Client: The target is 6,7-dimethyl-8-ribityllumazine synthase from Neocallimastix californiae, possibly one domain of it, with this sequence: MYRNSQSQPRNNNNNNNKLDNFDRYENNYRILIVQSAWNYDSSDALAKDVYLTLKNQYHIKESNICIYQITQAIDLPYTAQHLINAAKNKGQPFDVVICIGVIVSRYEQMVNTVNQYLMKITLETGTPIINGILSGKTNGNMELFYDNGKRYDLINLGCYWAKVAMEMAGIHST
The binder is a nanobody, which starts as: QVQLVESGGGLVQAEGSLRLSCLVSGDIFATHEAGWYRQAPGKQREFVARIDIIDVTDYADSVRGRFTISKDNSKKTLYLQMGSLQPEDTAVYYCRLGILVPYWGQGTQVTVSS

A model of the two together, with the target as the first chain:
């Protein structure tokens, strides 16, 4: 189990000494990132942030992080299920999957459909899937959020999804 | 600690064949997409072929049908079988591993003479 104390203030000097104890390879979860690349720059930035957070902050071995890219977010549930089952059949199951995608937000039913089937696949396969599906604006650039949130950047979402992924991988591996 | 070392380049006559190899040191070979790129003098590096983690392949139109990408996970080696070589295939060929944080080899020269 790998976990920093979240309730304590952190100090860089103290963390250096504690990091030697955290650098052991005890948390070798196998992690899959499935990324739809429809809005390429935004999706890549999110996936890269998740990947680097898992590698650098949580010390997951690079060989344990698999990345698979597809074109359309609607295909994320099928792809996740296929890869989950393939990994199980090879005796190297994933402990958690992170699905990342930006859906053009003119269709709330499409977002709901993807979310519903990701949840269904989680329950059917027993493999946690972290939902990184966002609605984005049509013109396709950048980190655009359009709902209430006139937020146009993706600050901290990748780090947050990595944190949730570590929590769920821990539950899965018990 | 991940290193990619290409080999198998050289001088070959037109219509000839070569097989490039890329030996990967490190454990990420089976979990990351791999590919071949090339760069001719004075040109930008261009995509040649890729193979993903479930062995689906893709090729640039200029090489489709003439080149074949493959890999052997047990040997941690990526291959490019090049057939029907033409002078325009002359370039330094690079292997790449990974999408988001890619690793590159040093390159191997392929020269096709008429």
């Amino acid at each position: 189990m790998y976990r920093n104390s979240q309730s304590q203030p952190r100090n860089n000097n103290n963390n250096n000494n504690k990091l030697d104890n955290f650098d052991r390879y005890e948390n070798n979860y196998r992690i899959l990132i499935v990324q739809s690349a429809w809005n390429y720059d935004s999706s890549d930035a999110l996936a890269k942030d998740v990947y680097l957070t898992l590698k650098n902050q949580y010390h997951i071995k690079e060989s344990n992080i698999c990345i698979y890219q597809i074109t359309q977010a609607i295909d994320l549930p099928y792809t996740a299920q296929h890869l989950i089952n393939a990994a199980k059949n090879k005796g190297q199951p994933f402990d958690v999957v992170i699905c990342i995608g930006v859906i053009v937000s003119r269709y709330e039913q499409m977002v709901n459909t993807v979310n519903q089937y990701l949840m269904k696949i989680t329950l059917e396969t027993g493999t946690p899937i972290i939902n990184g599906i966002l609605s984005g604006k049509t013109n396709g650039n950048m980190e655009l959020f359009y709902d209430n949130g006139k937020r146009y950047d993706l600050i901290n979402l990748g780090c947050y999804w990595a944190k949730v992924a570590m929590e769920m991988a821990g539950i899965h591996s018990t | 600690q991940v290193q990619l070392v290409e080999s198998g380049g050289g001088l070959v006559q037109a219509e000839g064949s070569l097989r490039l190899s890329c030996l990967v040191s490190g454990d990420i070979f089976a979990t990351h997409e791999a590919g071949w790129y090339r760069q001719a003098p004075g040109k930008q590096r261009e995509f040649v072929a890729r193979i993903d983690i479930i062995d689906v392949t893709d090729y640039a139109d200029s090489v489709r049908g003439r080149f074949t990408i493959s890999k052997d996970n047990s040997k941690k080696t990526l291959y490019l079988q090049m057939g029907s070589l033409q002078p325009e295939d002359t370039a330094v060929y690079y292997c790449r591993l990974g999408i988001l944080v890619p690793y590159w080899g040093q390159g191997t020269q392929v020269t096709v003479s008429s």
Which part of the target does it face?

Consultant: It faces a patch built from helices and strands. The helices supply Asp44, Ala47, Lys48, Tyr51, Leu52, Glu62, Ser63, His82 and Leu83, and the strands supply Gln35 and the run from Ile65 to Gln69. So the patch mixes greasy surface with polar and charged spots. All three binder loops, CDR1, CDR2 and CDR3, take part. Numbering is sequential along each chain, not an antibody scheme. Every structure here, and every gain, loss or tie, is a computational estimate, not a measurement.

Client: The first candidate combines D52L, I99T and Y103N. In the baseline, binder Asp52 in CDR2 hydrogen-bonds to target Tyr68, Ile99 in CDR3 lies against Gln69, and Tyr103 hydrogen-bonds to Glu62. Does this variant bind more tightly?

Consultant: No; predicted binding is far weaker, and the baseline stands. The model no longer settles on a trustworthy bound arrangement, so there are no new contacts to read. Leucine cannot replace the hydrogen bond from Asp52, which may contribute, but three replacements came together and the blame can't be divided.

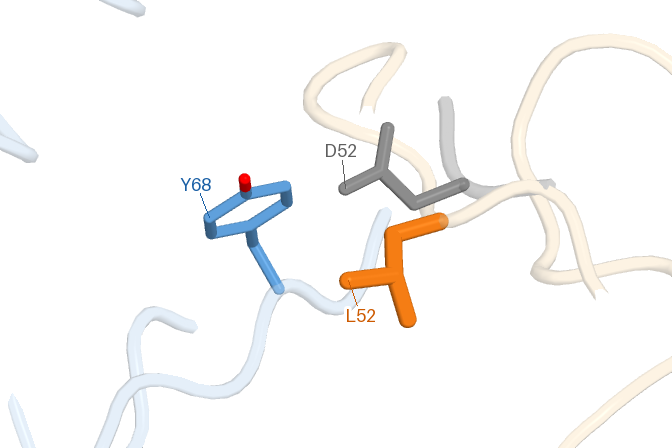
D52L beside target Tyr68, laid onto the earlier pose, with the old side chain gray, the new one orange and the target's residues blue. Dashes in these pictures mark polar contacts in a single prediction; the description keeps to bonds found in a majority of the models.

Client: Next come I28V, I54M and V101I. Ile28 in CDR1 touches Glu62 and Ser63, Ile54 in CDR2 touches Tyr68, and Val101 in CDR3 sits against Tyr51 and Leu52. Could this set boost affinity?

Consultant: No, predicted binding likely stays level, and the baseline is kept. Val28 and Ile101 keep their predecessors' contacts, while Met54 leaves Tyr68 for Leu83 and Ala86. All three swaps trade one greasy side chain for another, which probably explains the small effect.

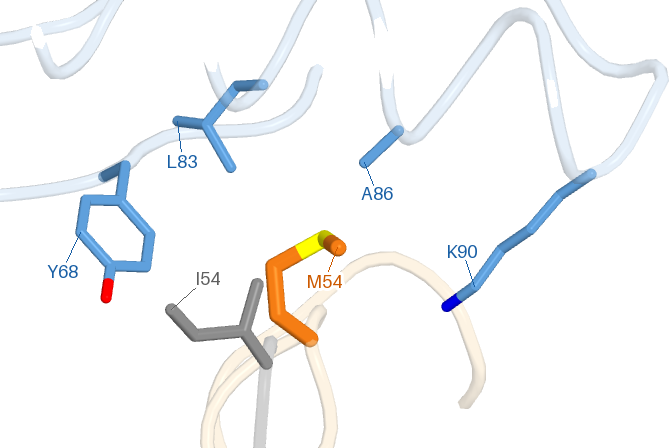
I54M, with target residues Tyr68, Leu83, Ala86 and Lys90.

Client: The same three positions again, now as I28Y, I54T and V101P, replacing the same greasy contacts. How is the favourability of binding affected?

Consultant: It goes down sharply in the predictions, and the baseline stays. No dependable bound structure emerges. Proline restricts the backbone, and threonine is less greasy than isoleucine, so either could hurt, as could the bulk of tyrosine. The set doesn't separate them.

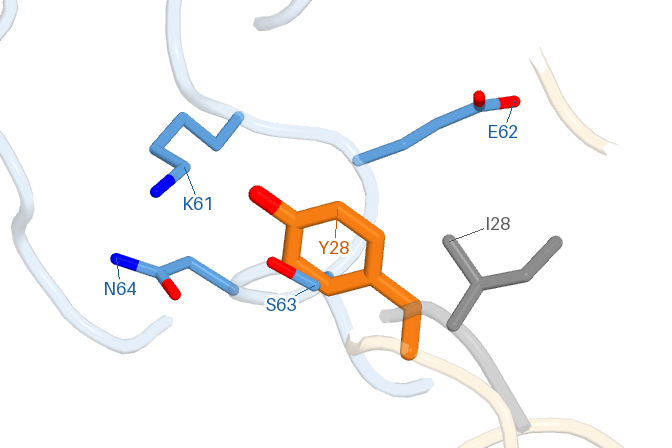
I28Y laid onto the earlier pose, near target Lys61, Glu62, Ser63 and Asn64.

Client: Now D27T, T31V and I99M. Asp27 in CDR1 only grazes Ser63. Thr31 hydrogen-bonds to the backbone of Ser63 and touches Cys66, and Ile99 rests on Gln69. Is this one a tighter binder than the baseline?

Consultant: No, it is predicted to be much weaker, and nothing is carried forward. The bound pose is again unreliable. Valine lacks the hydroxyl that Thr31 uses for its hydrogen bond, a plausible cost, though the other two replacements may share in it.

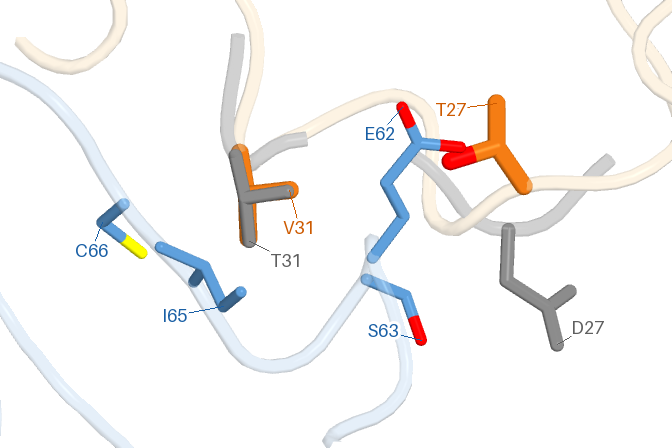
T31V and D27T laid onto the earlier pose, with target Glu62, Ser63, Ile65 and Cys66.

Client: The next candidate pairs D52G with L100N. Asp52 has its hydrogen bond to Tyr68, and Leu100 in CDR3 nestles against Ala47 and Ile67. Is a boost likely?

Consultant: No, the pair likely reduces binding, and by a large margin in the predictions. The baseline holds. No convincing pose remains. Glycine has no side chain to reach Tyr68, and asparagine puts a polar group where a greasy one sat. Either loss could matter.

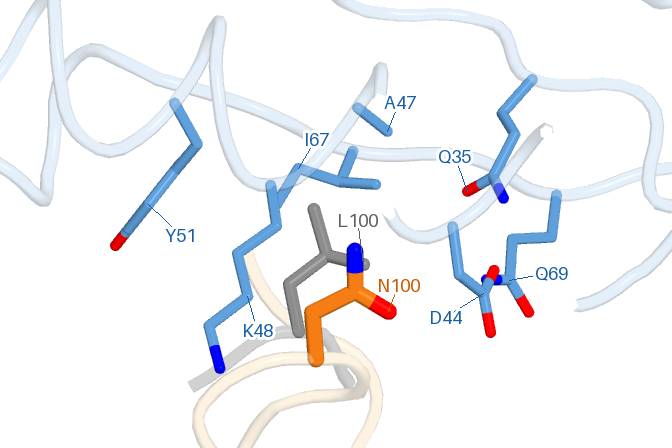
L100N laid onto the earlier pose, amid target Gln35, Asp44, Ala47, Lys48, Tyr51, Ile67 and Gln69.

Client: A single replacement, then: D27N, at the residue that only grazes Ser63. What happens to the favourability of binding?

Consultant: It goes down in the predictions, plainly but not catastrophically, so Asp27 stays. Asn27 still only grazes Ser63. Elsewhere, Thr31 loses its hydrogen bond to the Ser63 backbone, and Tyr103 loses its packing against Glu62. The swap removes a negative charge, but the contacts don't show how that would disturb the neighbours.

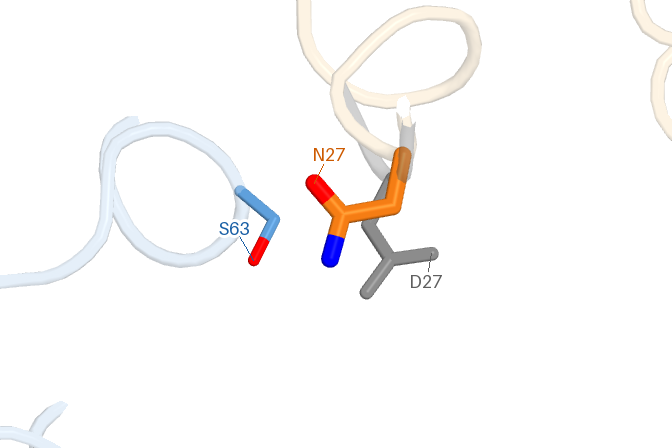
D27N, with target Ser63.

Client: Next, I28V, L100F and Y103V. Ile28 touches Glu62 and Ser63, Leu100 touches Ala47 and Ile67, and Tyr103 both hydrogen-bonds to Glu62 and lies against it. Tighter than the baseline?

Consultant: No; predicted binding is far weaker, and the baseline is unchanged. The model offers no firm interface. Valine cannot make the hydrogen bond of Tyr103, so that replacement is a reasonable suspect, but only a suspect while Phe100 is untested without it.

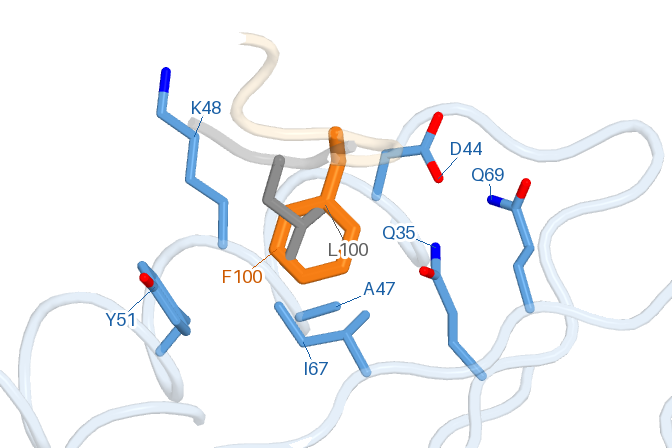
L100F, surrounded by target Gln35, Asp44, Ala47, Lys48, Tyr51, Ile67 and Gln69.

Client: What about T31Y with V101F? Thr31 bonds to the Ser63 backbone and touches Cys66; Val101 sits on Tyr51 and Leu52. Could two aromatic rings raise affinity?

Consultant: No, they likely reduce it, with a large predicted drop, and the baseline remains. The bound arrangement can't be trusted. Both new side chains are much bulkier than the old ones, so crowding is a fair guess, at one position or both.

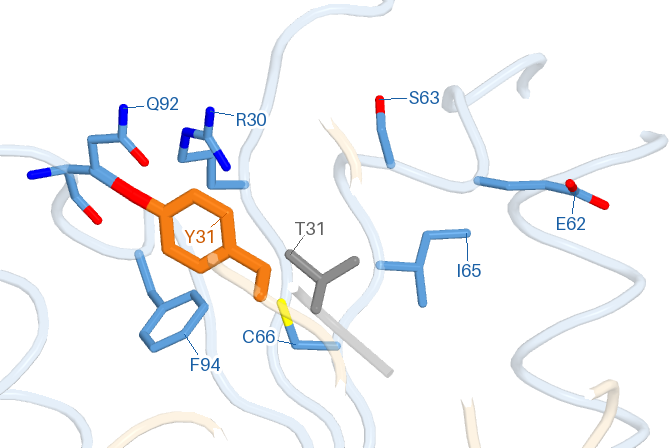
T31Y, near target Arg30, Glu62, Ser63, Ile65, Cys66, Gln92 and Phe94.

Client: Staying in CDR1, I28Y comes with T31R. The old residues are the isoleucine against Glu62 and Ser63 and the threonine bonded to the Ser63 backbone. How does binding respond?

Consultant: Its predicted favourability falls steeply, and both replacements are dropped. No reliable pose results. Arginine is long and charged where threonine is small, which may not suit the space beside Cys66. Tyr28 could equally be at fault.

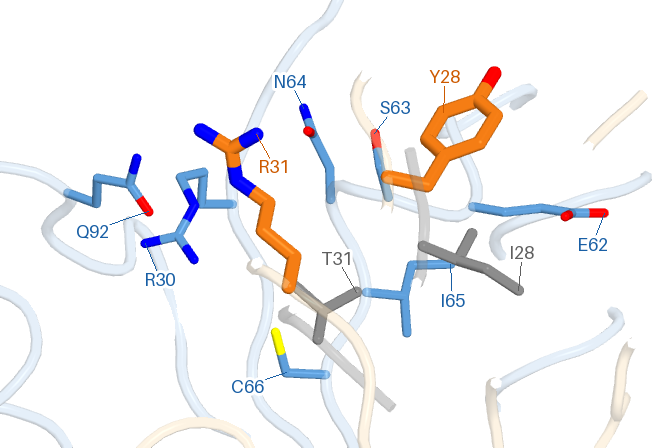
T31R and I28Y, with target Arg30, Glu62, Ser63, Asn64, Ile65, Cys66 and Gln92.

Client: A gentler-looking change is I53L alone. Ile53 in CDR2 leans on Tyr68. Does the variant bind more tightly?

Consultant: No, predicted binding is essentially unchanged, so Ile53 is retained. Leu53 keeps Tyr68 and adds Cys66. The two side chains are equally greasy and the same size, which fits a tie.

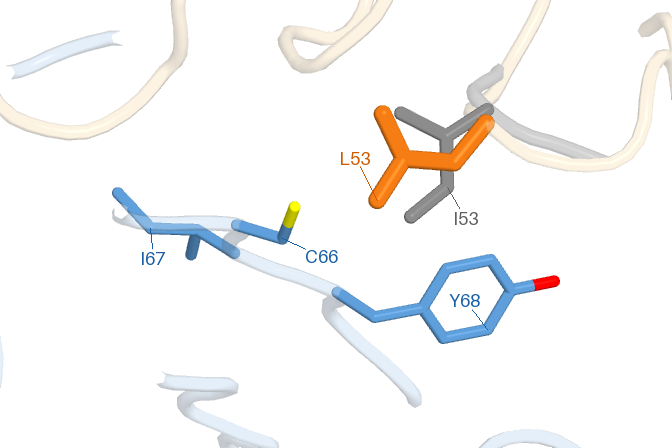
I53L, with target Cys66, Ile67 and Tyr68.

Client: And I28T alone, at the residue touching Glu62 and Ser63? Could it help?

Consultant: Probably not; binding is expected to stay level, and Ile28 remains. Thr28 touches the same two residues. This edge of the site seems to tolerate a more polar side chain of modest size.

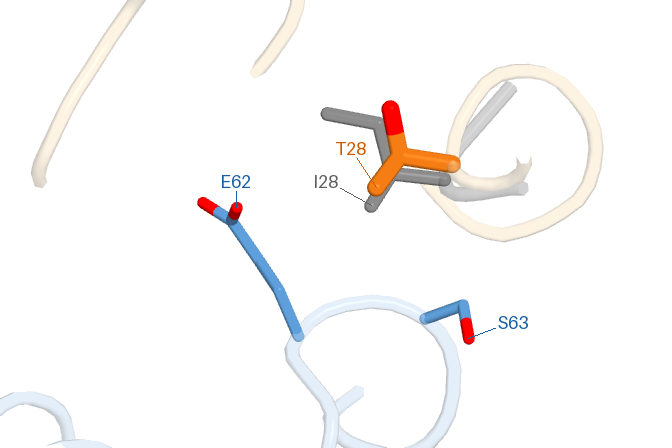
I28T, with target Glu62 and Ser63.

Client: Now V101W on its own, where valine meets Tyr51 and Leu52. What is the effect on favourability?

Consultant: It is unaffected, as far as the predictions show, and Val101 stays. Trp101 keeps both contacts and adds Lys48. Thr31 now bonds to the backbones of Ile65 and Ile67 instead of Ser63, while Ile28 loses Ser63 and Ile54 loses Tyr68. Gains and losses may roughly cancel.

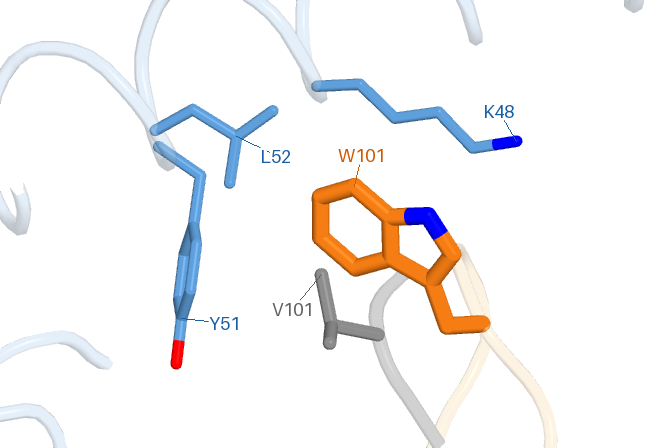
V101W, with target Lys48, Tyr51 and Leu52.

Client: The next set is H32R, I99V and V101L. His32 in CDR1 makes only slight contact with Tyr51, Glu62 and Ile65, Ile99 rests on Gln69, and Val101 sits on Tyr51 and Leu52. Tighter than the baseline?

Consultant: Yes, it is predicted to bind more tightly, and all three replacements enter the baseline. Arg32 hydrogen-bonds to Tyr51 and to the backbone of Ile65, and lies along Ile67. Val99 keeps Gln69, and Leu101 touches Lys48 and Tyr51. Some older contacts go, including the one from Ile54 to Tyr68. The longer, charged arginine gains most in contacts, but the set doesn't prove it earns the improvement.

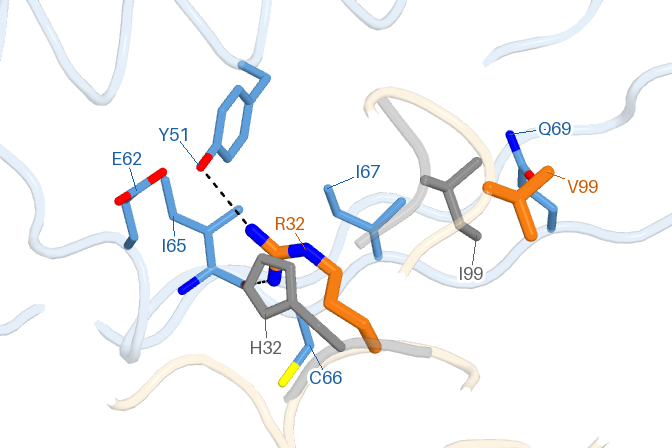
H32R and I99V, with target Tyr51, Glu62, Ile65, Cys66, Ile67 and Gln69.

Client: On that new baseline, L100K is tried alone. Leu100 now touches Asp44, Ala47, Lys48 and Ile67. Does lysine boost affinity?

Consultant: No, it likely cuts it severely, and Leu100 is kept. The predicted complex loses its definition. Because this is a single replacement, the loss belongs to it: a charged side chain appears unsuited to this largely greasy spot, even with Asp44 nearby.

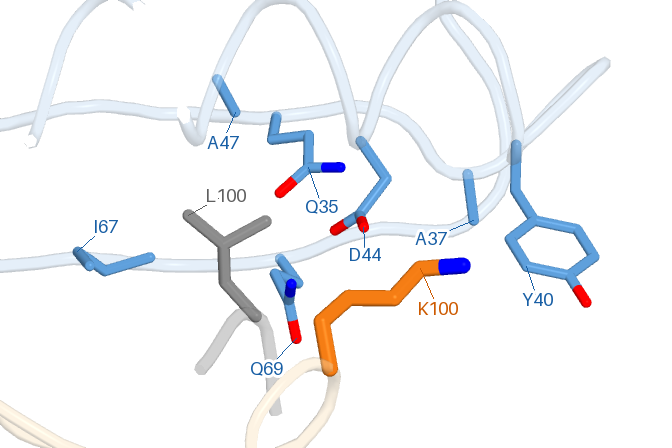
L100K, with target Gln35, Ala37, Tyr40, Asp44, Ala47, Ile67 and Gln69.

Client: A30D is next. Ala30 in CDR1 has no steady contact with the target. Does favourability move at all?

Consultant: It goes up in the predictions, and Asp30 joins the baseline. Yet Asp30 has no steady target contact either. Val99 picks up Trp38 and Leu100 lets go of Ile67, which hardly accounts for a gain. The contacts leave this one unexplained.

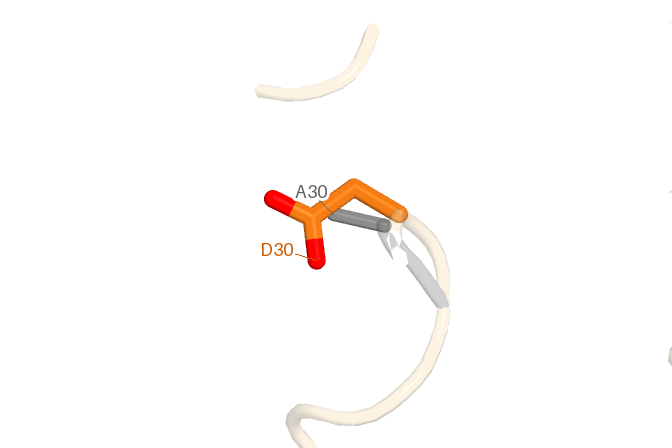
A30D, where no target residue is close enough to be drawn.

Client: Then T31I with R32N. Thr31 touches Ser63 and Cys66 and shares a backbone hydrogen bond with Ile67; Arg32 bonds to Tyr51 and the Ile65 backbone. Is the result a tighter binder?

Consultant: No, it is predicted to be far weaker, and the baseline keeps Thr31 and Arg32. No credible pose survives. Asparagine is shorter and uncharged, so it may not replace arginine's contacts, but Ile31 could also contribute.

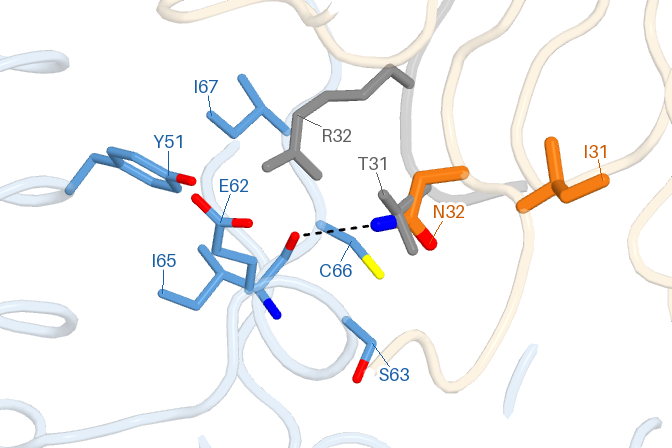
R32N and T31I, with target Tyr51, Glu62, Ser63, Ile65, Cys66 and Ile67.

Client: And I54L with L100F? Ile54 touches Leu83, and Leu100 touches Asp44, Ala47 and Lys48. Is a boost likely?

Consultant: Yes, predicted binding improves, and both replacements are carried forward. Leu54 reaches Tyr68, His82 and Leu83. Phe100 spreads over Gln35, Asp44, Ala47, Lys48, Tyr51 and Ile67. A larger greasy, aromatic surface plausibly helps there, though the pair shares the credit.

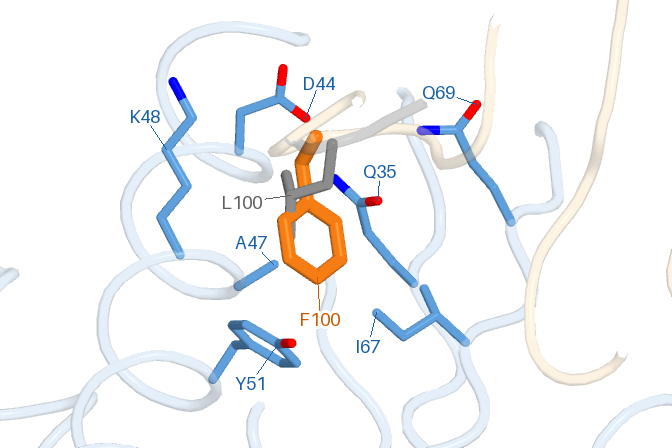
L100F, with target Gln35, Asp44, Ala47, Lys48, Tyr51, Ile67 and Gln69.

Client: Which design is the overall best, and how does it compare with the start?

Consultant: This last one is. It carries A30D, H32R, I54L, I99V, L100F and V101L, and is predicted to bind far better than the start, with a confidently modelled interface. Arg32 now also forms a salt bridge with Glu62. Its sequence is: QVQLVESGGGLVQAEGSLRLSCLVSGDIFDTREAGWYRQAPGKQREFVARIDILDVTDYADSVRGRFTISKDNSKKTLYLQMGSLQPEDTAVYYCRLGVFLPYWGQGTQVTVSS

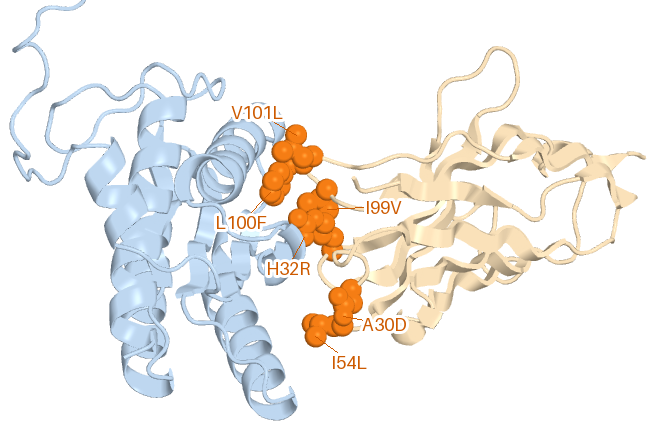
The whole final complex, target pale blue and binder pale orange, with the side chains that differ from the start as orange spheres.

Client: So what does this target want from a binder?

Consultant: The predictions favor a greasy CDR3 core. Position 100 needs a large nonpolar side chain: phenylalanine sits in the best design, and lysine alone ruins the prediction. Position 101 accepts valine or tryptophan, and leucine in the final set; proline and phenylalanine appear only in failed sets. At 99, valine against Gln69 serves well.

In CDR1, arginine at 32 suits the polar surroundings of Tyr51 and Glu62. Thr31 is best left alone, since every set that changes it fails, though none tests it singly. Position 28 tolerates threonine, while tyrosine there is suspect. Keep Asp27, and treat Asp30 as a helpful but unexplained choice.

In CDR2, keep Asp52 for its hydrogen bond to Tyr68, and greasy residues at 53 and 54. Keep Tyr103 for its bond to Glu62. Replacements at 52 and 103 occur only in failed sets, so their importance is likely rather than proven.

Above all, avoid putting charge into the pocket around Ala47 and Ile67, and be wary of giving up hydrogen bonds at the rim.